A binder for this site on bacterial phosphoribosylformylglycinamidine synthase faced a mixed chemical problem. Across helices, strands and loops, the target presented nonpolar side chains alongside charged residues and polar backbone groups. Covering a greasy surface is generally favorable, but taking water away from a polar neighbor is costly unless that group finds a new partner.

Target sequence: MSATEIEGMIRAGIPDATVEMTDLAGDNDHWQARVTSPAFAGKSRVQQHKMVYDALGGKMGGTLHALQLTTALPS

Starting sequence of the 83-residue helical minibinder: SRKESNRILRIMLKAILDVLKRGPPHAIETAADNLDTAKEWTEEEKEEADDDDDEDLKDIEKLLGKVEKELKKLQKKQKKKSK

Backbone model:
Amino acid sequence: MSATEIEGMIRAGIPDATVEMTDLAGDNDHWQARVTSPAFAGKSRVQQHKMVYDALGGKMGGTLHALQLTTALPS
Amino acid sequence: SRKESNRILRIMLKAILDVLKRGPPHAIETAADNLDTAKEWTEEEKEEADDDDDEDLKDIEKLLGKVEKELKKLQKKQKKKSK
């Protein structure tokens, strides 16, 4: 999957999110996503990560198998 | 919901392990944070588990241990390198 596709799915599930993608190995296959959203306020880290994985849905484990995730609140 | 959580946990842990074995050194900190998240998530699933979930959670805990071993090995290398 491309960075644009991953960002699009995250934003579709978390509409107010800002997504910063990093290609960890330069291979379009190993990704790090930093997802910033006010919707994370008051949620645990587990809950925040669950929200992102829910937005990615069935793509997790198939096309998108190598994702590292960071979640944050807006500054 | 618990079956979906267990599926995602396996994917997370395999992804973390892959980054630890093959990824760049600067990704180790995020991998450690994602492992902590996976541990917390696994504890939540264990509290809610019924008999049907037992095999999935055993597999997840084995994978957690494997990832944790790899992370500790790399953290020791970082500690020696920074000194």

All structures and outcomes here were computed, so the verdicts reflect predicted interface scores and not measured affinities. The starting binder met the target through its first two helices and the loop between them. It served as the current lead until a superior design replaced it, and each design was made from, and compared with, the current lead. Mutations always refer to the binder.

## Design 1: W41M

W41M left the score about level and was not kept. On the binder's second helix, Trp41 had rested against target Val46, Lys50 and Tyr53, whereas the slimmer methionine met target Arg45, Val46 and His49. The whole binder shifted, trading contacts along its first helix, so the tie may reflect compensation in a new pose.

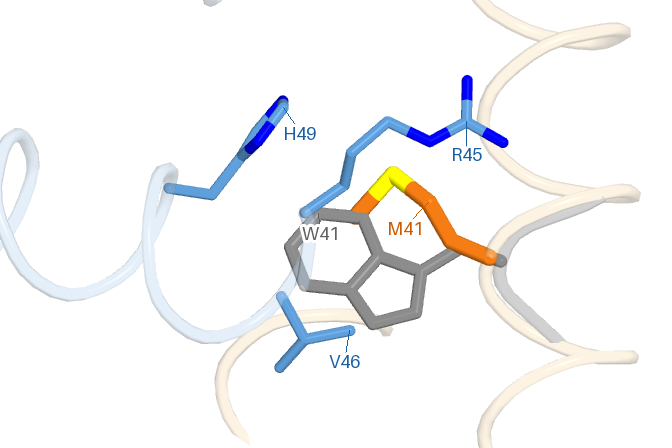
W41M near target Arg45, Val46 and His49, with the old binder laid onto the new pose, the old side chain gray, the new one orange and target residues blue. Only one of the repeated predictions is pictured each time, with dashes for its possible hydrogen bonds; the text goes by what most predictions agree on, which may be fewer bonds.

## Design 2: P24E

With P24E, the design was comparable to the current lead. Pro24, in the binder's loop, had leaned on target Leu24, while glutamate only grazed target Leu24 and Ala25. Binder Arg22 gained contact with target His30, perhaps offsetting the lost packing.

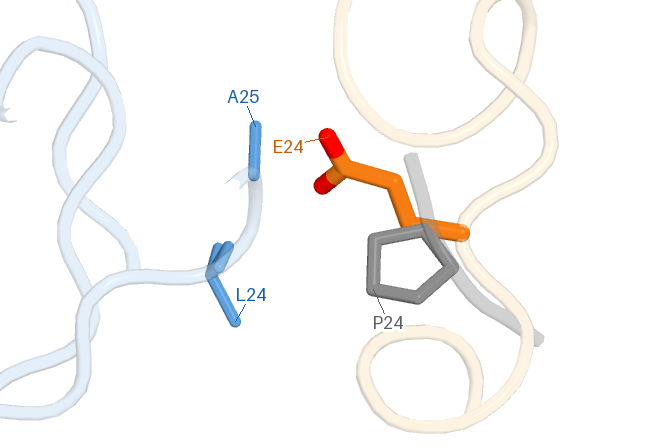
P24E beside target Leu24 and Ala25.

## Design 3: R7V, M12Y, W41Q

Together, R7V, M12Y and W41Q were inferior by the score. Binder Val7 could not make arginine's hydrogen bond to the backbone of target Met60, and binder Gln41 kept target Val46 but let go of Lys50 and Tyr53. A new hydrogen bond from binder Tyr12 to target His49 apparently did not cover these losses, though no single mutation could be blamed.

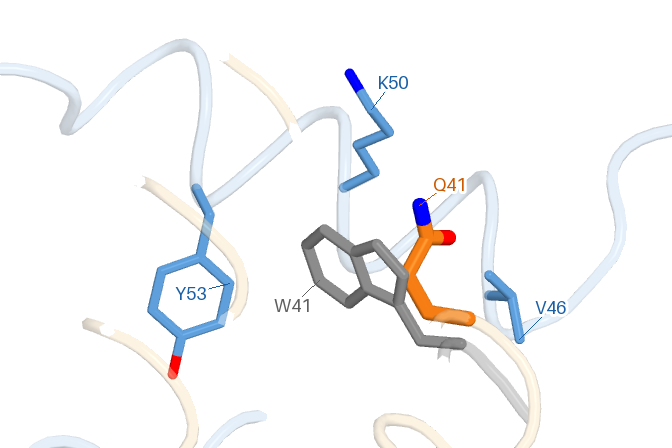
W41Q with target Val46, Lys50 and Tyr53.

## Design 4: A15S, T37V, K81R

A15S, T37V and K81R made no appreciable difference to the score. Binder Ser15 stayed against target Ala66 and added a hydrogen bond to the backbone of target Leu67. Binder Val37 preserved threonine's packing without its hydrogen bond to target Arg45, so the gain and loss may have cancelled. Position 81, on the binder's third helix, had no lasting contact either way.

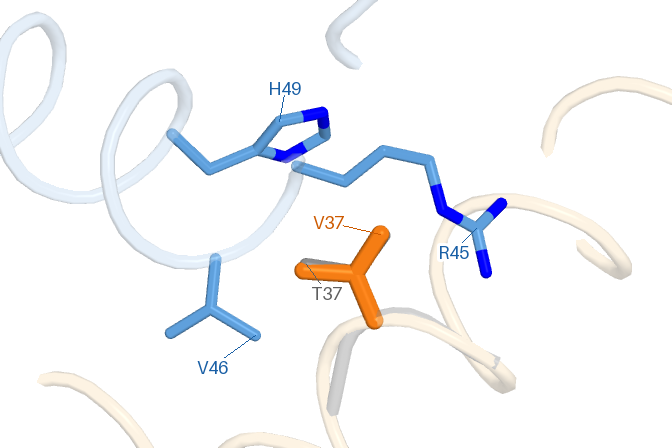
T37V against target Arg45, Val46 and His49.

## Design 5: I11N, I16E, N34Y

The combination of I11N, I16E and N34Y was far inferior by the score. New hydrogen bonds joined binder Asn11 to the target's Met60 backbone, binder Glu16 to target Gln68, and binder Tyr34 to target Tyr53 and the Leu67 backbone. However, binder Asn34's bond to the backbone of target Leu69 disappeared. That loss, and the cost of dehydrating polar replacements for isoleucine, plausibly outweighed the additions.

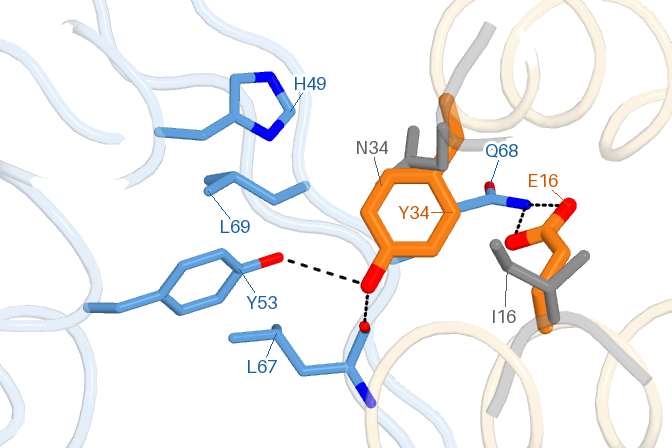
N34Y and I16E among target His49, Tyr53, Leu67, Gln68 and Leu69.

## Design 6: I11F, D18A, T37I

The combination of I11F, D18A and T37I was superior by the score and became the current lead. On the binder's first helix, Ile11 had touched target Met60 and Gly61, and phenylalanine extended this to Tyr53 and Leu64. Binder Ala18 exchanged a hydrogen bond to target His30 for packing against His65 and Ala66. Binder Ile37 kept threonine's neighbors but not its bond to target Arg45. Broader nonpolar burial was a likely explanation, although the mutations were not separated.

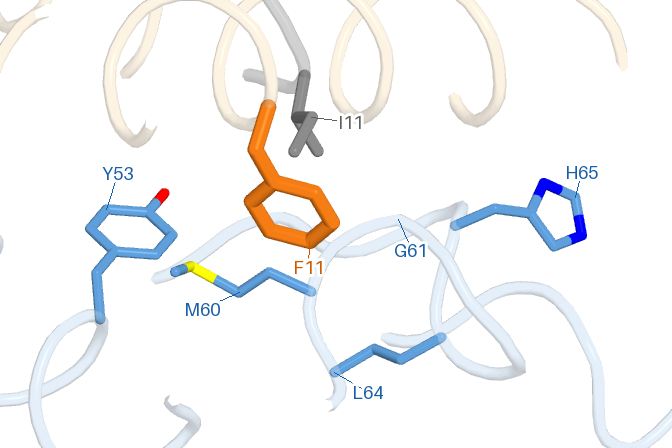
I11F among target Tyr53, Met60, Gly61, Leu64 and His65.

## Design 7: F11M, I16W, A27K

F11M, I16W and A27K gave a design greatly inferior by the score. Binder Met11 retained only target Gly61, abandoning Tyr53, Met60 and Leu64. Binder Trp16 formed a hydrogen bond to the target's Leu67 backbone, as did binder Lys27 to the target's Gln32 side chain. These polar links seemed poor compensation for the ring's packing, and the added bulk may have carried its own cost.

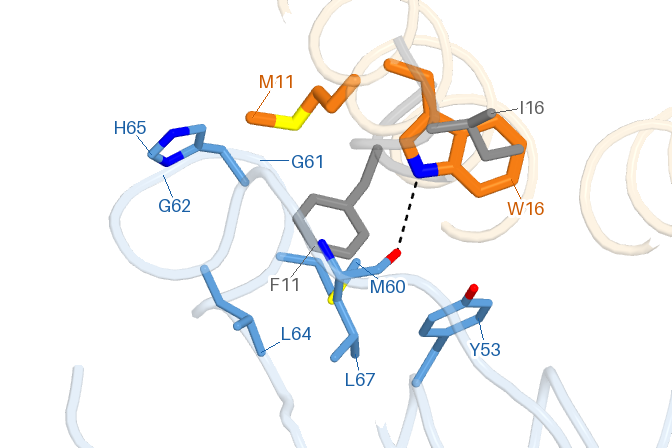
F11M and I16W with target residues including Tyr53, Met60, Gly61, Leu64 and Leu67.

## Design 8: I8R, N34H, D36E

Carrying I8R, N34H and D36E, this design scored as far inferior to the current lead. Binder Arg8 kept isoleucine's contacts with target Tyr53 and Met60 and added a salt bridge to Asp54. Binder Glu36, like the aspartate before it, merely brushed target Arg45. Binder His34 lay against target Gln68 and Leu69 but lacked asparagine's hydrogen bond to the Leu69 backbone, a loss shared with design 5 and thus a reasonable suspect.

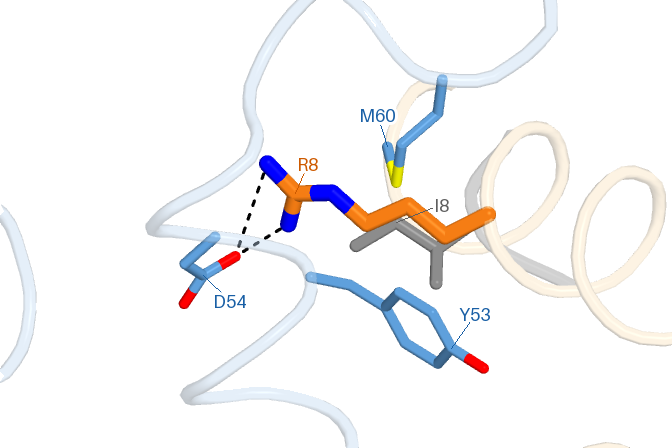
I8R beside target Tyr53, Asp54 and Met60.

## Design 9: V19I

V19I proved superior by the score and joined the design 6 mutations in the current lead. Val19, late in the binder's first helix, had contacted target Leu24, Ala66 and Leu67. Isoleucine, one carbon larger, also reached His30 and Gln68, suggesting that it filled spare room. Nearby, binder Arg22 settled against target Ala25, and binder His26 gained packing and a hydrogen bond to the backbone at target Leu24, while binder Ala18 lost its contacts.

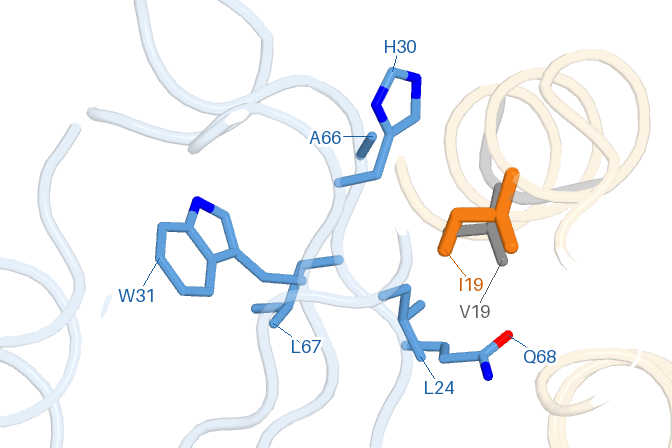
V19I among target Leu24, His30, Trp31, Ala66, Leu67 and Gln68.

## Design 10: A27S, W41M, K79A

By the score, A27S, W41M and K79A together were inferior. The mutated residues offered little explanation: binder Ser27 and Met41 kept their predecessors' partners, and binder position 79 stayed out of contact. The cost may have been indirect, since binder His26 withdrew from target Leu24 and binder Arg22 from target Ala25.

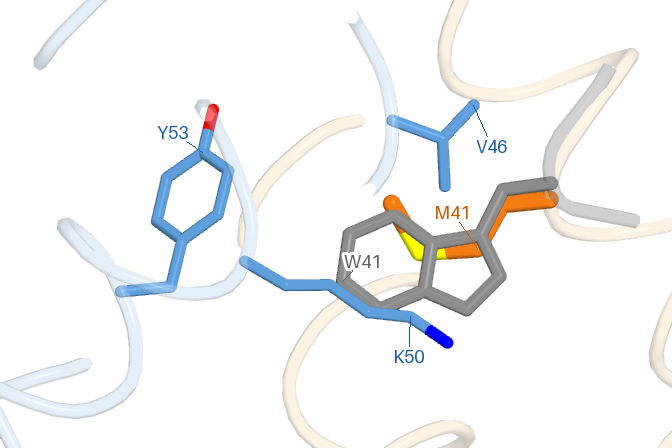
W41M with target Val46, Lys50 and Tyr53.

## Design 11: I8Q

I8Q scored on a par with the current lead and was not adopted. Glutamine preserved isoleucine's packing against target Tyr53 and Met60 and added a hydrogen bond to target Asp54. Elsewhere, binder Ala31 and Asn34 lost contacts with target Gln68. This first-helix position appeared to tolerate a polar tip without profiting from it.

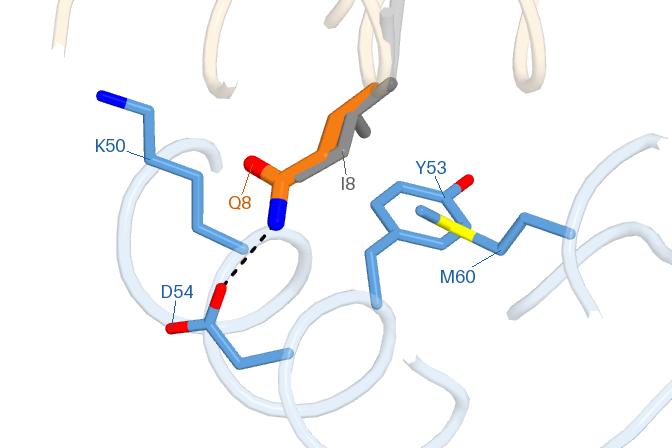
I8Q near target Lys50, Tyr53, Asp54 and Met60.

## Design 12: E4G, D33E, N34D

Introducing E4G, D33E and N34D made the design inferior by the score. Binder Gly4 removed a negative charge near target Asp54, and binder Glu33 lost a marginal contact with target Arg45. Binder Asp34 still touched target Gln68 but no longer bonded to the Leu69 backbone. Aspartate has asparagine's shape without its hydrogen-bond donor, which may have mattered, although glycine can also weaken a helix.

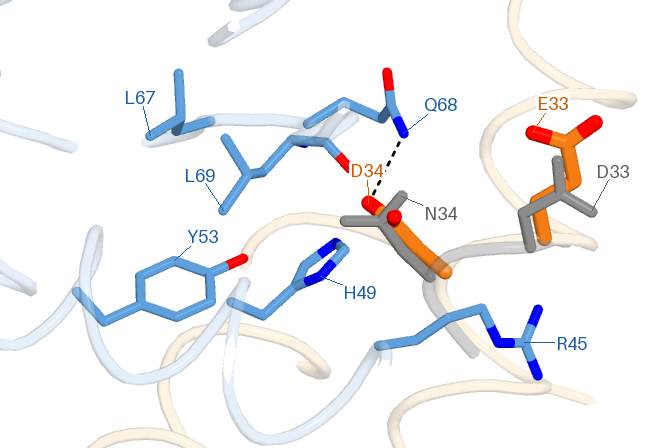
N34D and D33E with target Arg45, His49, Tyr53, Leu67, Gln68 and Leu69.

## Design 13: R7L, A15E, H26Y

R7L, A15E and H26Y yielded an inferior score. Binder Leu7 traded a hydrogen bond to the target's Gly57 backbone for contact with Met60, and binder Tyr26 stayed on target Leu24 without histidine's hydrogen bond. Binder Glu15 brought a charge against nonpolar target Ala66 and Leu67, possibly displacing binder Ile19, which lost both of those partners.

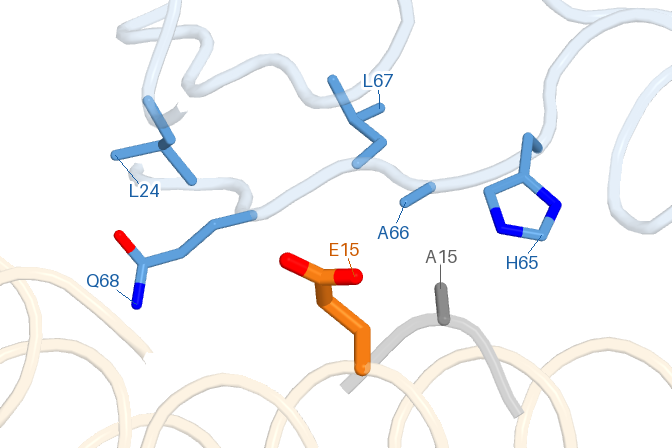
A15E among target Leu24, His65, Ala66, Leu67 and Gln68.

## Design 14: A31H

On its own, A31H was inferior by the score. Ala31, on the binder's second helix, had hydrogen-bonded through its backbone to target Gln68. Histidine both bonded to and pressed against that residue, but binder Pro24 and Ala27 left target Leu24, and binder Thr30 left target Gln32. The larger side chain probably wedged a close-fitting region apart.

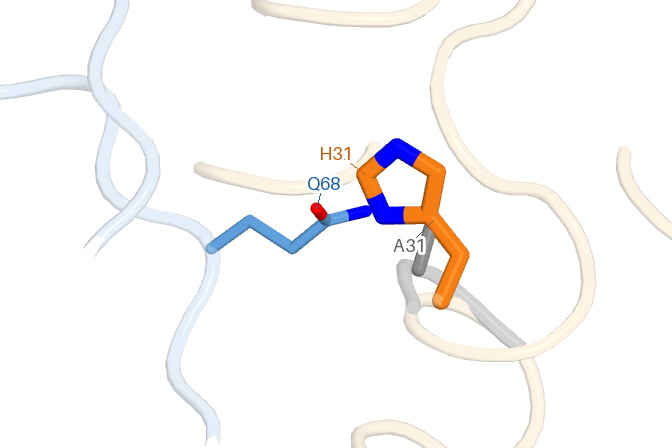
A31H beside target Gln68.

## Design 15: I8L, F11Y, P24F

The design with I8L, F11Y and P24F was inferior to the current lead by the score. Binder Leu8 lost target Met60, and binder Tyr11 lost target Tyr53, Leu64 and His65, perhaps because its hydroxyl suited the largely nonpolar patch poorly. Binder Phe24 spread from target Leu24 onto Ala25 and His30, but the neighboring binder His26 lost its hydrogen bond. Any of these could have contributed.

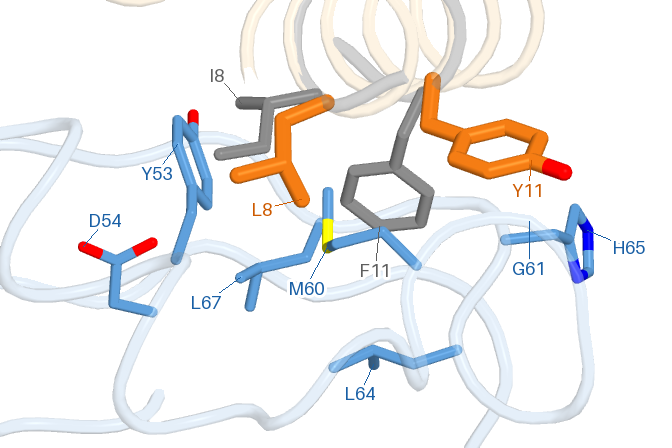
F11Y and I8L with target residues including Tyr53, Met60, Gly61, Leu64 and His65.

## Design 16: I37T

The reversion I37T left the score essentially unchanged, so isoleucine stayed. Both branched side chains sat against target Arg45, Val46 and His49. This suggested that the gain in design 6 owed more to I11F, D18A or both than to T37I.

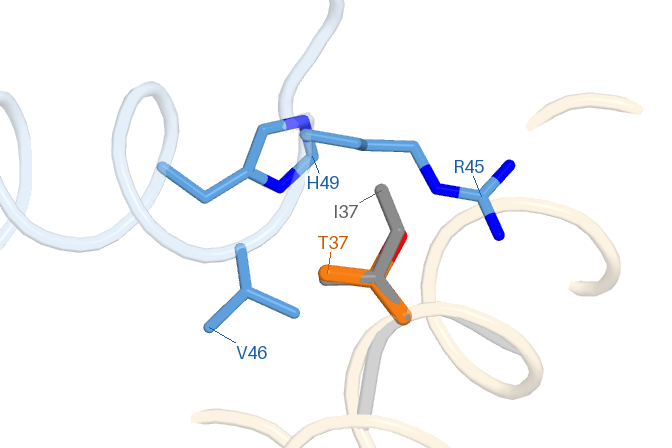
I37T against target Arg45, Val46 and His49.

## Design 17: E44Q

E44Q was neutral by the score and was not retained. Binder Glu44 had formed a salt bridge with target Lys50 in the starting design, but in the current lead it only skimmed target Val46. Glutamine did the same, so the charge apparently had little left to contribute.

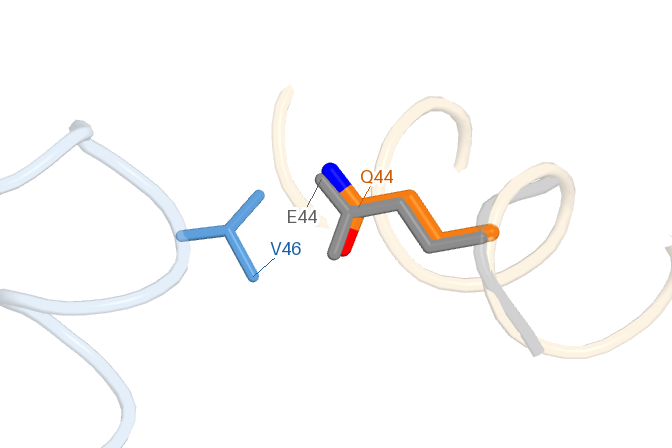
E44Q near target Val46.

## Design 18: E4K

The charge reversal E4K roughly tied with the current lead, which remained in place. Binder Glu4 had sat near the similarly charged target Asp54, and lysine turned that pairing into a salt bridge. Water may have screened the charges at this end of the first helix, making either interaction weak.

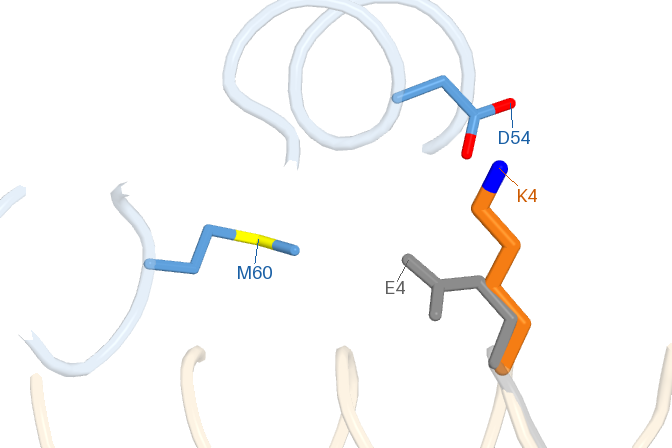
E4K near target Asp54 and Met60.

## Design 19: I19F

I19F came out inferior by the score. Phenylalanine kept all of isoleucine's partners and added target Trp31, yet binder His26 came away from target Leu24 and binder Arg22 from target His30. Taken with V19I, this suggested a size optimum, with valine underfilling the space and phenylalanine crowding its neighbors.

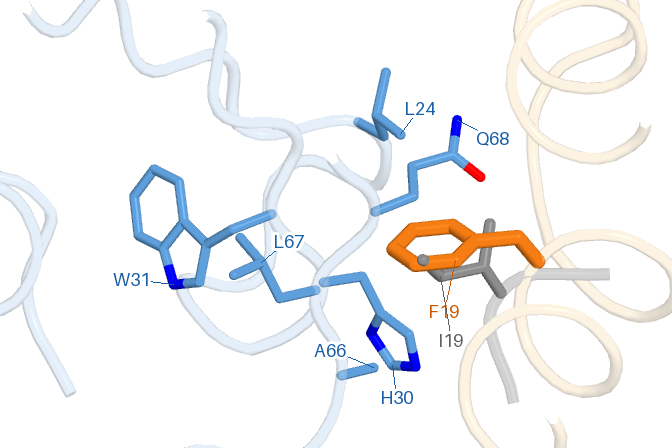
I19F among target Leu24, His30, Trp31, Ala66, Leu67 and Gln68.

## The final design and what the predictions favored

Design 9, carrying I11F, D18A, V19I and T37I, was the best overall. It was superior to the start by the score, and its interface was predicted with confidence.

Final sequence: SRKESNRILRFMLKAILAILKRGPPHAIETAADNLDIAKEWTEEEKEEADDDDDEDLKDIEKLLGKVEKELKKLQKKQKKKSK

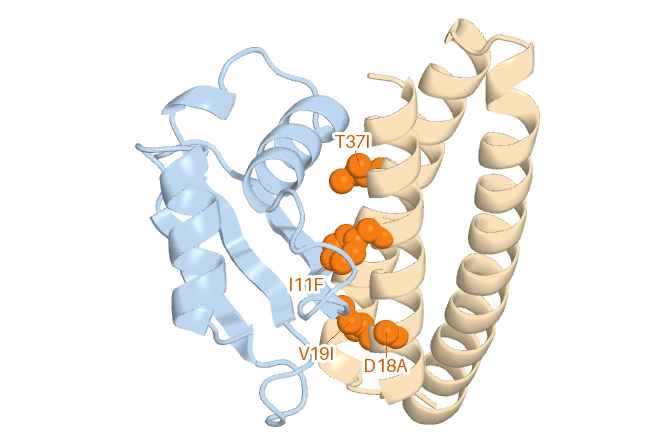
The whole final complex, with the target pale blue, the binder pale orange and the side chains that differ from the start as orange spheres.

The predictions favored well-fitted nonpolar side chains on the binder's first helix. The clearest case was Ile19, superior to both valine and phenylalanine between target Leu24, His30 and the strand from Ala66 to Gln68. Binder Phe11 appeared to anchor the patch formed by target Tyr53, Met60, Gly61 and Leu64, though it was only ever changed alongside other residues.

On the binder's second helix, the models favored a small Ala31 beside target Gln68, with Asn34 and His26 hydrogen-bonded to the target backbone at Leu69 and Leu24, respectively. Loss of those bonds repeatedly accompanied inferior designs, although neither residue was mutated alone. Binder position 37 accepted threonine, valine or isoleucine, and no design replacing binder Trp41, over target Val46 and Lys50, came out ahead.

Altering charge at binder positions 4 and 44 brought no predicted benefit. The changes to avoid, by these predictions, were oversized residues at binder positions 19 and 31 and, less certainly, polar replacements at 11, a charge at 15, and any new hydrogen bond or salt bridge that came at the expense of the central packing or the bonds to the target's Leu24 and Leu69 backbone.